# Side-chain substitutions in a minibinder against a cyclase

A loop proline of the target, a cyclase, is the landmark of this site: two phenylalanines and an arginine from a 63-residue minibinder converge on it. Nothing here has been assayed, and all structures and effects on binding are model predictions.

Target sequence: MLDGYEMYDLTQPWSQDTPAWPTYDNPKVWYEKSLDTEKVNGQKIEFMNHTGTHLDGEKHFVAHGRDIEQVGLDELVGDAVVADISDKVGDYDVYTSEMIEDVCDVREGDILFIHTGYQEYAWHTENADPHRYFCKHPGPNAEFAEWCKEMDINYLILDCGSADHPMNTVIRDIRPELAEEAADHLGVDDLDEIFPPEGYQLMHTELFPEGTIHVENAQVPEELLNERVQIGTFPWRFRGGESSVCRCVAFK

Starting binder: MTIEEKFEYRLQRAIDNYEDSREGAYDAYYNKGLSDELFEEMLEVADRAFERRYKFLRDFYFN

Predicted starting complex, target first:
């Protein structure tokens, strides 16, 4: 334990059970070497790089963006705030900058953890519901992405499957019945009123070119809600990496 | 592809992953000295992971 700090693990467990995004393959884990025969245990892992708690890098959406090795520790570790909006949003809801500012003191240059409450449905919990977790979580609109730029947000951390609203992802195209459900809930005839084609996956396409990347599939303990803390996110130093699994930690 | 064909493709990938996982557990046990406890754990994880993935894929494509 670091002197003068209490550390909080913001990382969901990772295993072969960890669900990948619906259109990706799930992870595989097996022993390549074993103590009884090879005098060491050695595991081989195959997985989509966006499985479990992970940092999306610029290269995920920007052809000449930084790879994960190029994201320095001075960016990955910094002042943070945990915004609890879980009592303001449910399935398909659009969250706004006003909701964030109503619950906590966001400052220019912050790392921003958005707690939607959807970590409750993560695979490792007693209430696990991957369908709801990936396909029905709340998400932002264009106003929110512009607010992130105005505030010079360092990077975002989400407790759900994507930083973008599910209806602003490929899920909308694959599941038109869910798109209809979302449109009815949001009170629009056409989801393009909220998620126009030019804003497709705007938390990736609008923010990554600005250097504002994010962590998906994180979690946060109750005692940190609406608190200012320090957060560190520790991916591999992955040369050429468009993303990386990471250990995400809060220091209070 | 139809939604049924997309589901069948994803399901076949999950079946292949499941078979690979069980095969890897058996190989580790018989050829690499994996303990009885870790072998049983690998089989349990493979079975549970497939059951969970099948349920999720079914829900994603049809629910």
């Amino acid at each position: 334990m670091l002197d003068g700090y209490e550390m909080y693990d913001l990382t969901q467990p990772w295993s072969q059970d960890t669900p990948a995004w619906p259109t990706y393959d799930n992870p595989k884990v097996w022993y390549e070497k074993s103590l009884d025969t090879e005098k060491v245990n050695g595991q081989k892992i195959e997985f989509m790089n966006h499985t479990g708690t992970h940092l999306d890098g610029e290269k995920h959406f920007v052809a000449h963006g930084r790879d994960i090795e190029q994201v320095g520790l001075d960016e990955l570790v910094g002042d943070a705030v945990v915004a609890d909006i879980s009592d303001k949003v449910g399935d398909y809801d659009v969250y706004t900058s006003e909701m964030i500012e109503d619950v906590c003191d966001v400052r220019e240059g912050d790392i921003l953890f958005i707690h939607t409450g959807y970590q409750e449905y993560a695979w490792h919990t007693e209430n696990a519901d991957p369908h709801r977790y990936f396909c029905k979580h709340p998400g932002p609109n264009a106003e929110f992405a512009e607010w992130c730029k105005e505030m010079d947000i360092n990077y975002l951390i989400l407790d759900c499957g994507s930083a973008d609203h599910p209806m602003n992802t490929v899920i909308r195209d694959i599941r038109p019945e869910l798109a209809e459900e979302a449109a009815d809930h949001l009170g629009v005839d056409d989801l393009d009123e909220i998620f126009p084609p030019e804003g497709y996956q705007l938390m990736h396409t609008e923010l990554f070119p600005e250097g504002t990347i994010h962590v998906e599939n994180a979690q946060v303990p109750e005692e940190l809600l609406n608190e200012r803390v320090q957060i560190g996110t520790f991916p591999w130093r992955f040369r050429g990496g468009e993303s990386s699994v990471c250990r995400c930690v809060a220091f209070k | 592809m139809t939604i049924e064909e997309k589901f069948e493709y994803r399901l076949q990938r999950a079946i292949d992953n499941y078979e690979d996982s069980r095969e890897g557990a058996y190989d580790a046990y018989y050829n690499k000295g994996l303990s009885d406890e870790l072998f049983e754990e690998m089989l349990e994880v493979a079975d549970r992971a497939f059951e969970r993935r099948y349920k999720f894929l079914r829900d994603f494509y049809f629910n």

That proline, Pro22, adjoins a largely nonpolar patch that includes the target's Phe134, Cys135, Ile171 and Ile174. The site continues past the acidic loop residues Asp17 and Asp25 to a strand bearing Trp30 and Tyr31. The binder covers it with two helices and their connecting loop. Each candidate is compared with its parent, the best design so far, and substitutions always refer to the binder.

## R52M and D59H

The R52M/D59H mutant is predicted to bind far less avidly than the parent. In the parent's second helix, Arg52 forms a salt bridge with target Asp17, while Asp59 rests against target His131 and hydrogen-bonds through its backbone to Arg175. The candidate cannot be placed reliably on the target, so its contacts are unknown and neither substitution can be singled out.

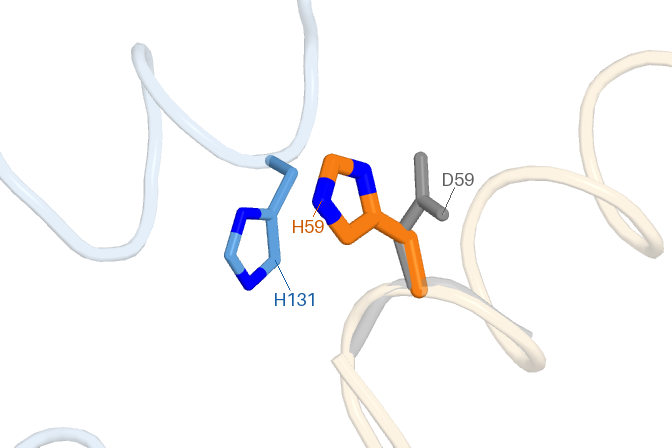
D59H beside target His131, with the old side chain gray, the new one orange and target residues blue, as in all close-ups. Each close-up shows one of several predicted models, with close polar atoms joined by dashes; the discussion ignores those that don't recur across predictions.

## V45D

With V45D, predicted affinity is roughly maintained. Val45, in the second helix, lies against target Gln16, whereas the aspartate only grazes it. The binder's Arg48 and Arg52 gain contact with target Asp17, but Ser21, Lys32 and Gly33 lose hydrogen bonds. These shifts may offset each other, and the parent is kept.

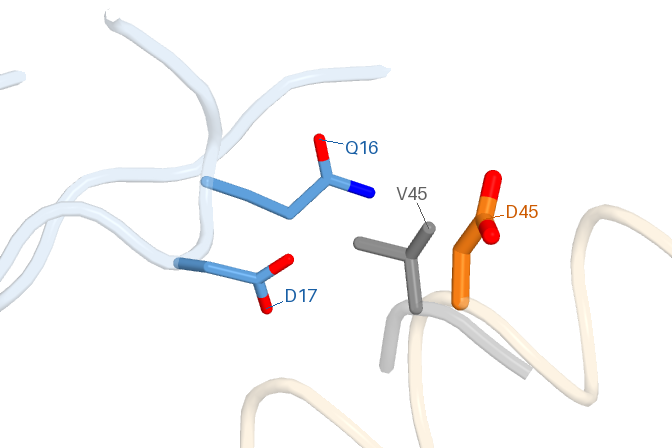
V45D with target Gln16 and Asp17.

## R13F

The computed verdict on R13F is greatly reduced binding. Arg13, in the first helix, lies along target Asp25 and pairs with its charge. With phenylalanine, no dependable binding mode emerges. An aromatic ring cannot replace a salt bridge, which suggests that this acidic spot needs a positive partner.

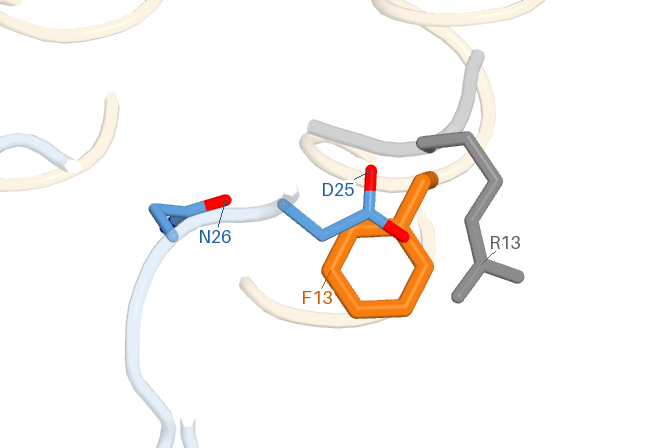
R13F with target Asp25 and Asn26.

## I3N

Next to the parent, the I3N variant is predicted to bind worse. Ile3, near the start of the first helix, only brushes target Ile174 and Arg175. Asparagine adds a hydrogen bond to the Ile174 backbone, so the contacts do not explain the decline. Losing nonpolar character here may cost more than the bond returns.

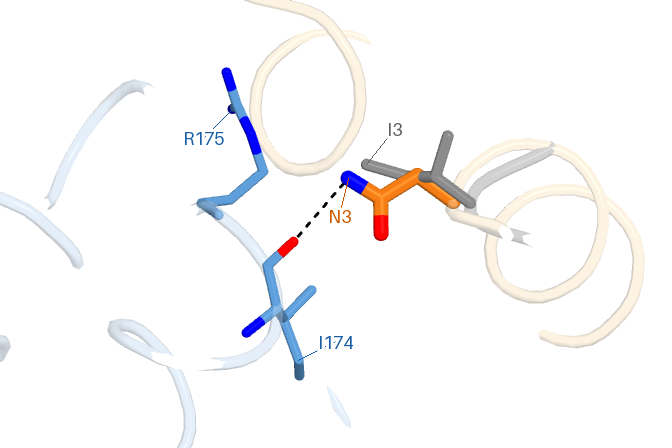
I3N with target Ile174 and Arg175.

## A46I

The A46I mutant is expected to bind about as the parent does. Both side chains at this second-helix position make only glancing contact with target Gln16, so the added bulk gains no grip. The binder's Ser21 and Lys32 lose polar contacts without evident cost, and the substitution is dropped.

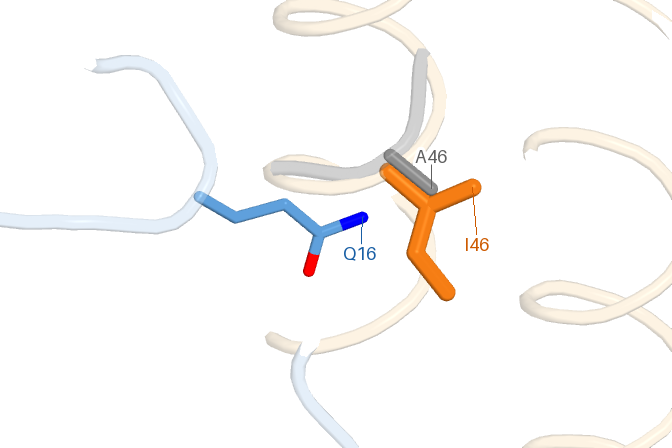
A46I with target Gln16.

## R48E

With R48E, predicted affinity falls steeply. Arg48, in the second helix, forms a salt bridge with target Asp17. Glutamate would put a negative charge beside that carboxylate, and the candidate has no credible docked arrangement. Exchanging attraction for repulsion is the likely cause.

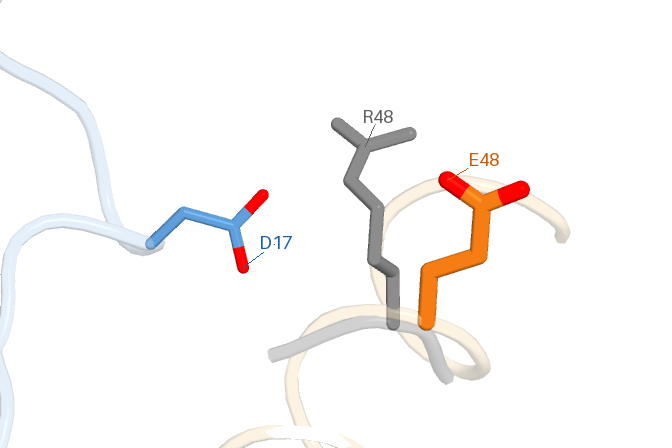
R48E with target Asp17.

## A49L and R53M

The modelled verdict on A49L with R53M is much weaker binding. The binder's small Ala49 sits against target Gln16 and Asp17. One turn along, Arg53 hydrogen-bonds to Asn26 and to the backbone of target Ala20, Trp21, Pro22 and Tyr24. The candidate's placement is uncertain. Methionine cannot reproduce that network and leucine may crowd the loop, but the effects are not separated.

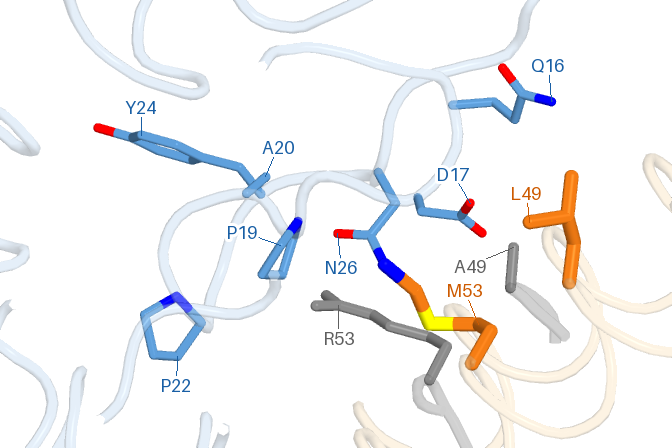
A49L and R53M with target Gln16, Asp17, Ala20, Pro22, Tyr24 and Asn26.

## S21G and F62Y

Relative to the parent, the S21G/F62Y variant binds worse in the model. Ser21, in the first helix, hydrogen-bonds to target Gln16, while glycine keeps no stable contact and generally destabilizes helices. Binder position 62 skims target Arg175 with either ring. The binder's Asn17 gains a hydrogen bond to target Asn26, but Arg53 loses one there. Glycine is a plausible, unisolated cause.

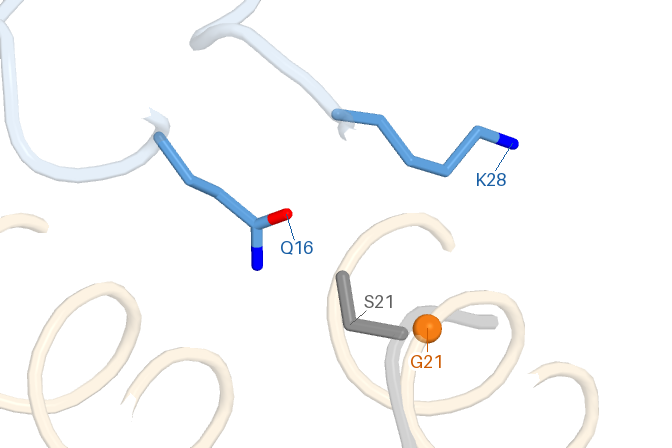
S21G with target Gln16 and Lys28.

## N17V and M42N

The N17V/M42N mutant is predicted to bind more avidly than the parent. In the first helix, Val17 gives up asparagine's hydrogen bond to the target Asn26 backbone but fits against Asp25 and Asn26 as well as Lys28. In the second, Asn42 keeps methionine's contact with target Trp30 and Tyr31 and adds a hydrogen bond to the Tyr31 backbone. Either could account for the gain, which comes even though binder Arg52 loses its salt bridge to target Asp17. Both substitutions are carried forward.

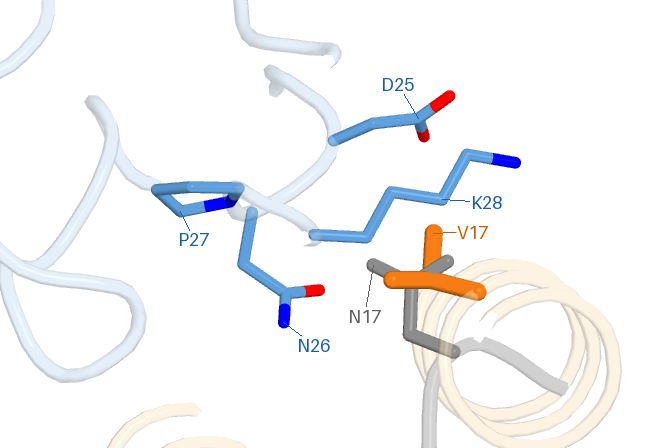
N17V with target Asp25, Asn26, Pro27 and Lys28.

## R10K and R53F

With R10K and R53F, computed affinity decreases. In the first helix, Lys10 retains arginine's salt bridge to target Asp25 and its hydrogen bond to the Tyr24 backbone, but not the one to Thr23. Binder Phe53 still touches target Asn26, yet forfeits all of arginine's bonds to the loop backbone. Both changes remove hydrogen bonds, so both may contribute.

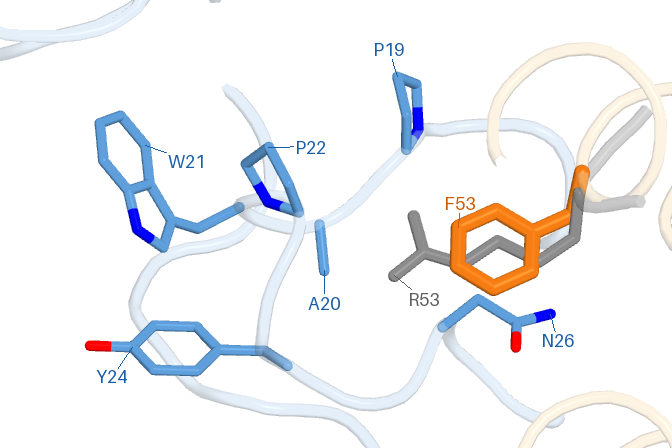
R53F with target Ala20, Trp21, Pro22, Tyr24 and Asn26.

## E41F and A49K

The predicted verdict on E41F with A49K is sharply reduced binding. In the parent's second helix, Glu41 hardly reaches target Tyr31, and Ala49 abuts target Gln16. The candidate yields no trustworthy complex. As with leucine earlier, a larger residue at position 49 may not fit, although each comes with a second substitution.

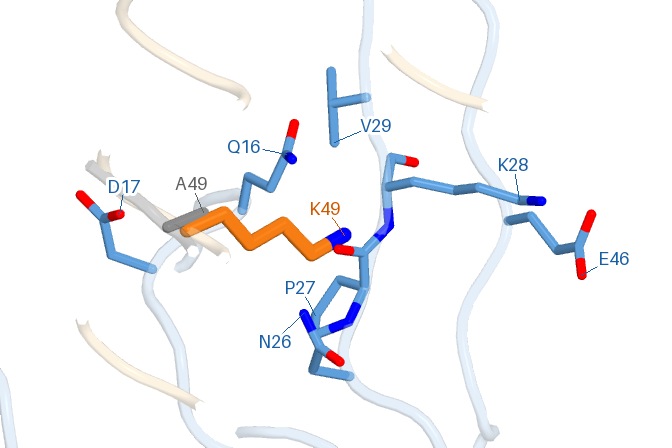
A49K, with the variant laid onto the parent's pose, near target Gln16, Asp17, Asn26 and Lys28.

## N42L and F60Y

Beside the parent, the N42L/F60Y variant is predicted to bind far worse. Binder Leu42 still touches target Tyr31 but loses the backbone hydrogen bond and the contact with Trp30. Near the end of the second helix, Tyr60 keeps phenylalanine's contacts with target Pro22, Cys135, Ile171 and Ile174, though it no longer leans on Arg175. Its hydroxyl may suit this nonpolar patch poorly, but the loss cannot be apportioned.

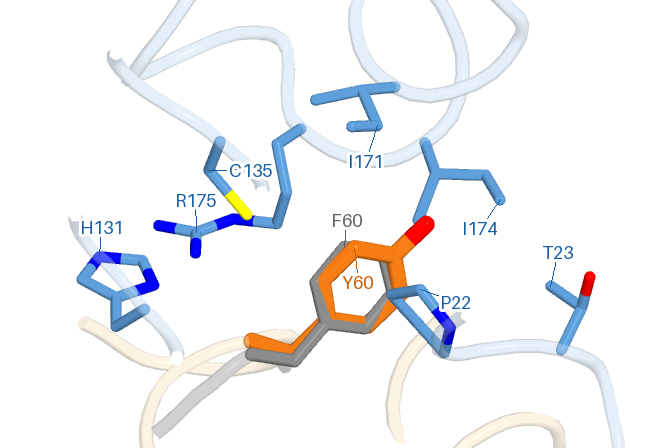
F60Y with target Pro22, Cys135, Ile171, Ile174 and Arg175.

## G24H and R52L

The G24H/R52L mutant is expected to bind more avidly than the parent. Gly24, in the first helix, scarcely meets target Trp30 and Glu32, whereas histidine settles against Trp30 and probably steadies the helix. Binder Leu52 preserves contact with target Asp17, where this parent's arginine already lacks a salt bridge. The new ring contact is an appealing explanation, though it is not tested alone. Both substitutions pass into the new parent.

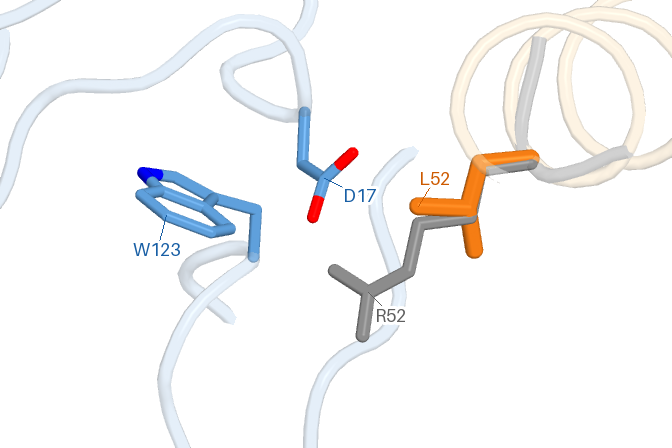
R52L with target Asp17 and Trp123.

## R10K and L38F

With R10K and L38F, modelled affinity declines. Binder Lys10 keeps the contact and backbone hydrogen bond with target Thr23, but this time loses the Asp25 salt bridge. In the second helix, Phe38 retains leucine's contacts with target Tyr31 and Ser34 and also reaches Asn41. Both candidates carrying R10K fare worse, which hints at a preference for arginine without isolating it.

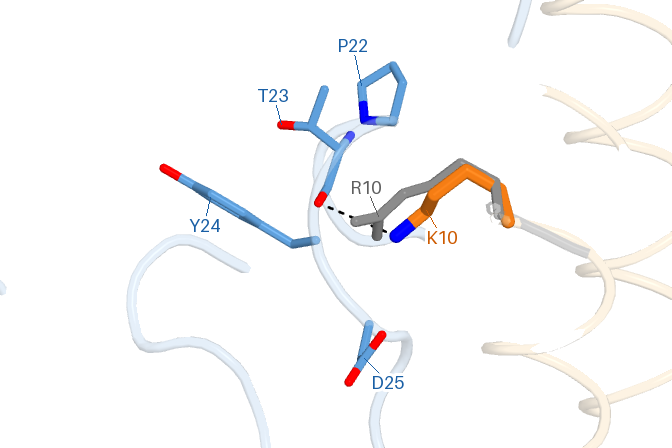
R10K with target Pro22, Thr23, Tyr24 and Asp25.

## I3V

The computed verdict on I3V is essentially unchanged binding. In this parent, Ile3 rests on target Ile174, and the shorter valine makes no lasting contact. That contact thus seems dispensable, and the earlier decline with asparagine may reflect polarity or an effect on the binder's fold. Ile3 stays.

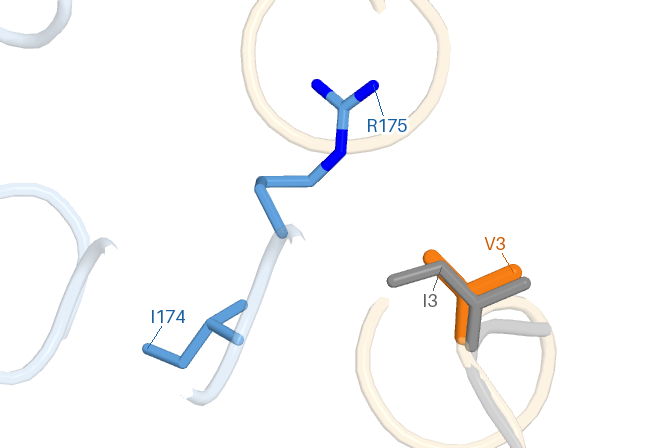
I3V with target Ile174 and Arg175.

## E41N

The E41N variant is predicted to bind about as well as the parent. Glutamate and asparagine at this binder position both remain at the fringe of target Tyr31, so the charge appears to matter little. The substitution is not retained.

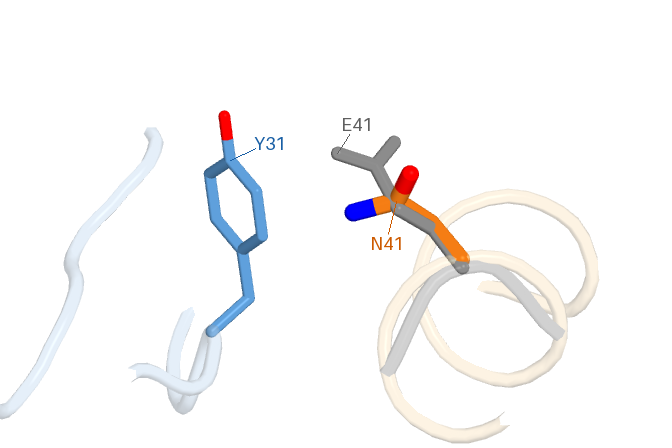
E41N with target Tyr31.

## F60L and Y61F

The F60L/Y61F mutant is predicted to bind less avidly than the parent. Binder Leu60 still reaches target Pro22 and Ile174 but loses Cys135, Ile171 and Arg175. Binder Phe61 stays against Ile174, and both positions lose backbone hydrogen bonds to Arg175. Leucine probably underfills the patch, though Y61F may share in the loss.

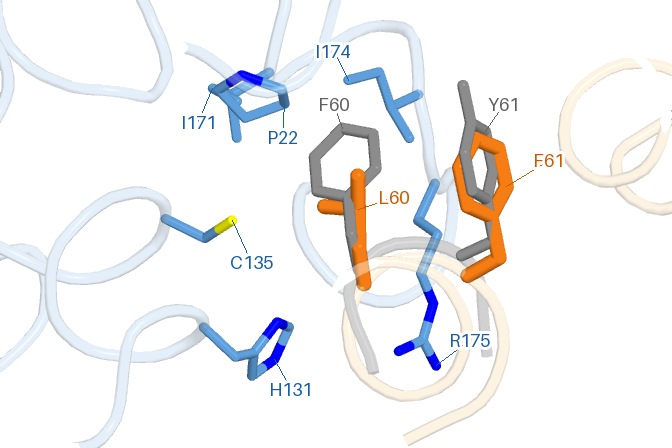
F60L and Y61F with target Pro22, Cys135, Ile171, Ile174 and Arg175.

## V45D

With V45D on the current parent, predicted affinity increases. Binder Asp45 now keeps valine's close contact with target Gln16 and adds a hydrogen bond to it. The same substitution was neutral in the starting design, where it only grazed Gln16, so the intervening changes presumably position the carboxylate better. It is carried forward.

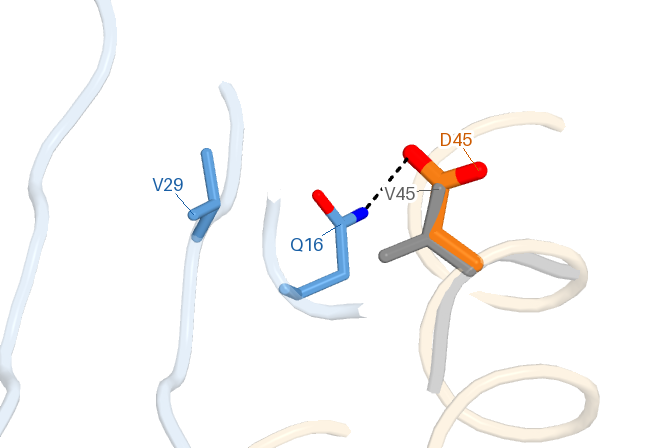
V45D with target Gln16 and Val29.

## What the target asks of a binder

The best design carries N17V, G24H, M42N, D45 in place of valine (V45D) and R52L. It is predicted to bind far better than the starting design, with a confidently modelled interface.

Final binder: MTIEEKFEYRLQRAIDVYEDSREHAYDAYYNKGLSDELFEENLEDADRAFELRYKFLRDFYFN

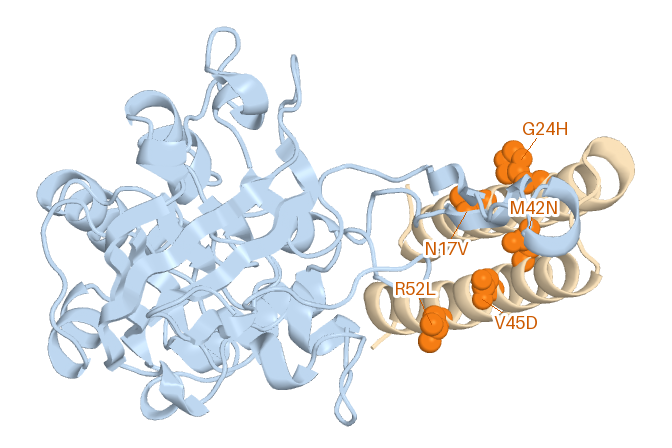
The final complex, with the target pale blue, the binder pale orange and side chains that differ from the start as orange spheres.

The predictions favor positive charge opposite the target's loop aspartates, with binder Arg13 facing Asp25 and Arg48 facing Asp17. Single substitutions support both. Paired substitutions suggest keeping Arg10 and Arg53 for their hydrogen bonds to the target's loop backbone, and Phe60 to fill the patch around Pro22. Binder Phe56 also covers Pro22 but is never varied.

Along the rest of the site, the predictions favor binder Asp45 hydrogen-bonded to target Gln16, in the context of two jointly introduced pairs. One is compact, nonpolar Val17 against target Lys28 with polar Asn42 at the Tyr31 backbone. The other is the His24 ring against target Trp30 with Leu52 beside Asp17.

The changes most clearly disfavored are an aromatic residue at binder position 13, an acid at 48 and, less severely, asparagine at 3. Bulk at 49, glycine at 21, nonpolar residues at 53, and tyrosine or leucine at 60 also appear unwise, though each is seen only alongside another substitution.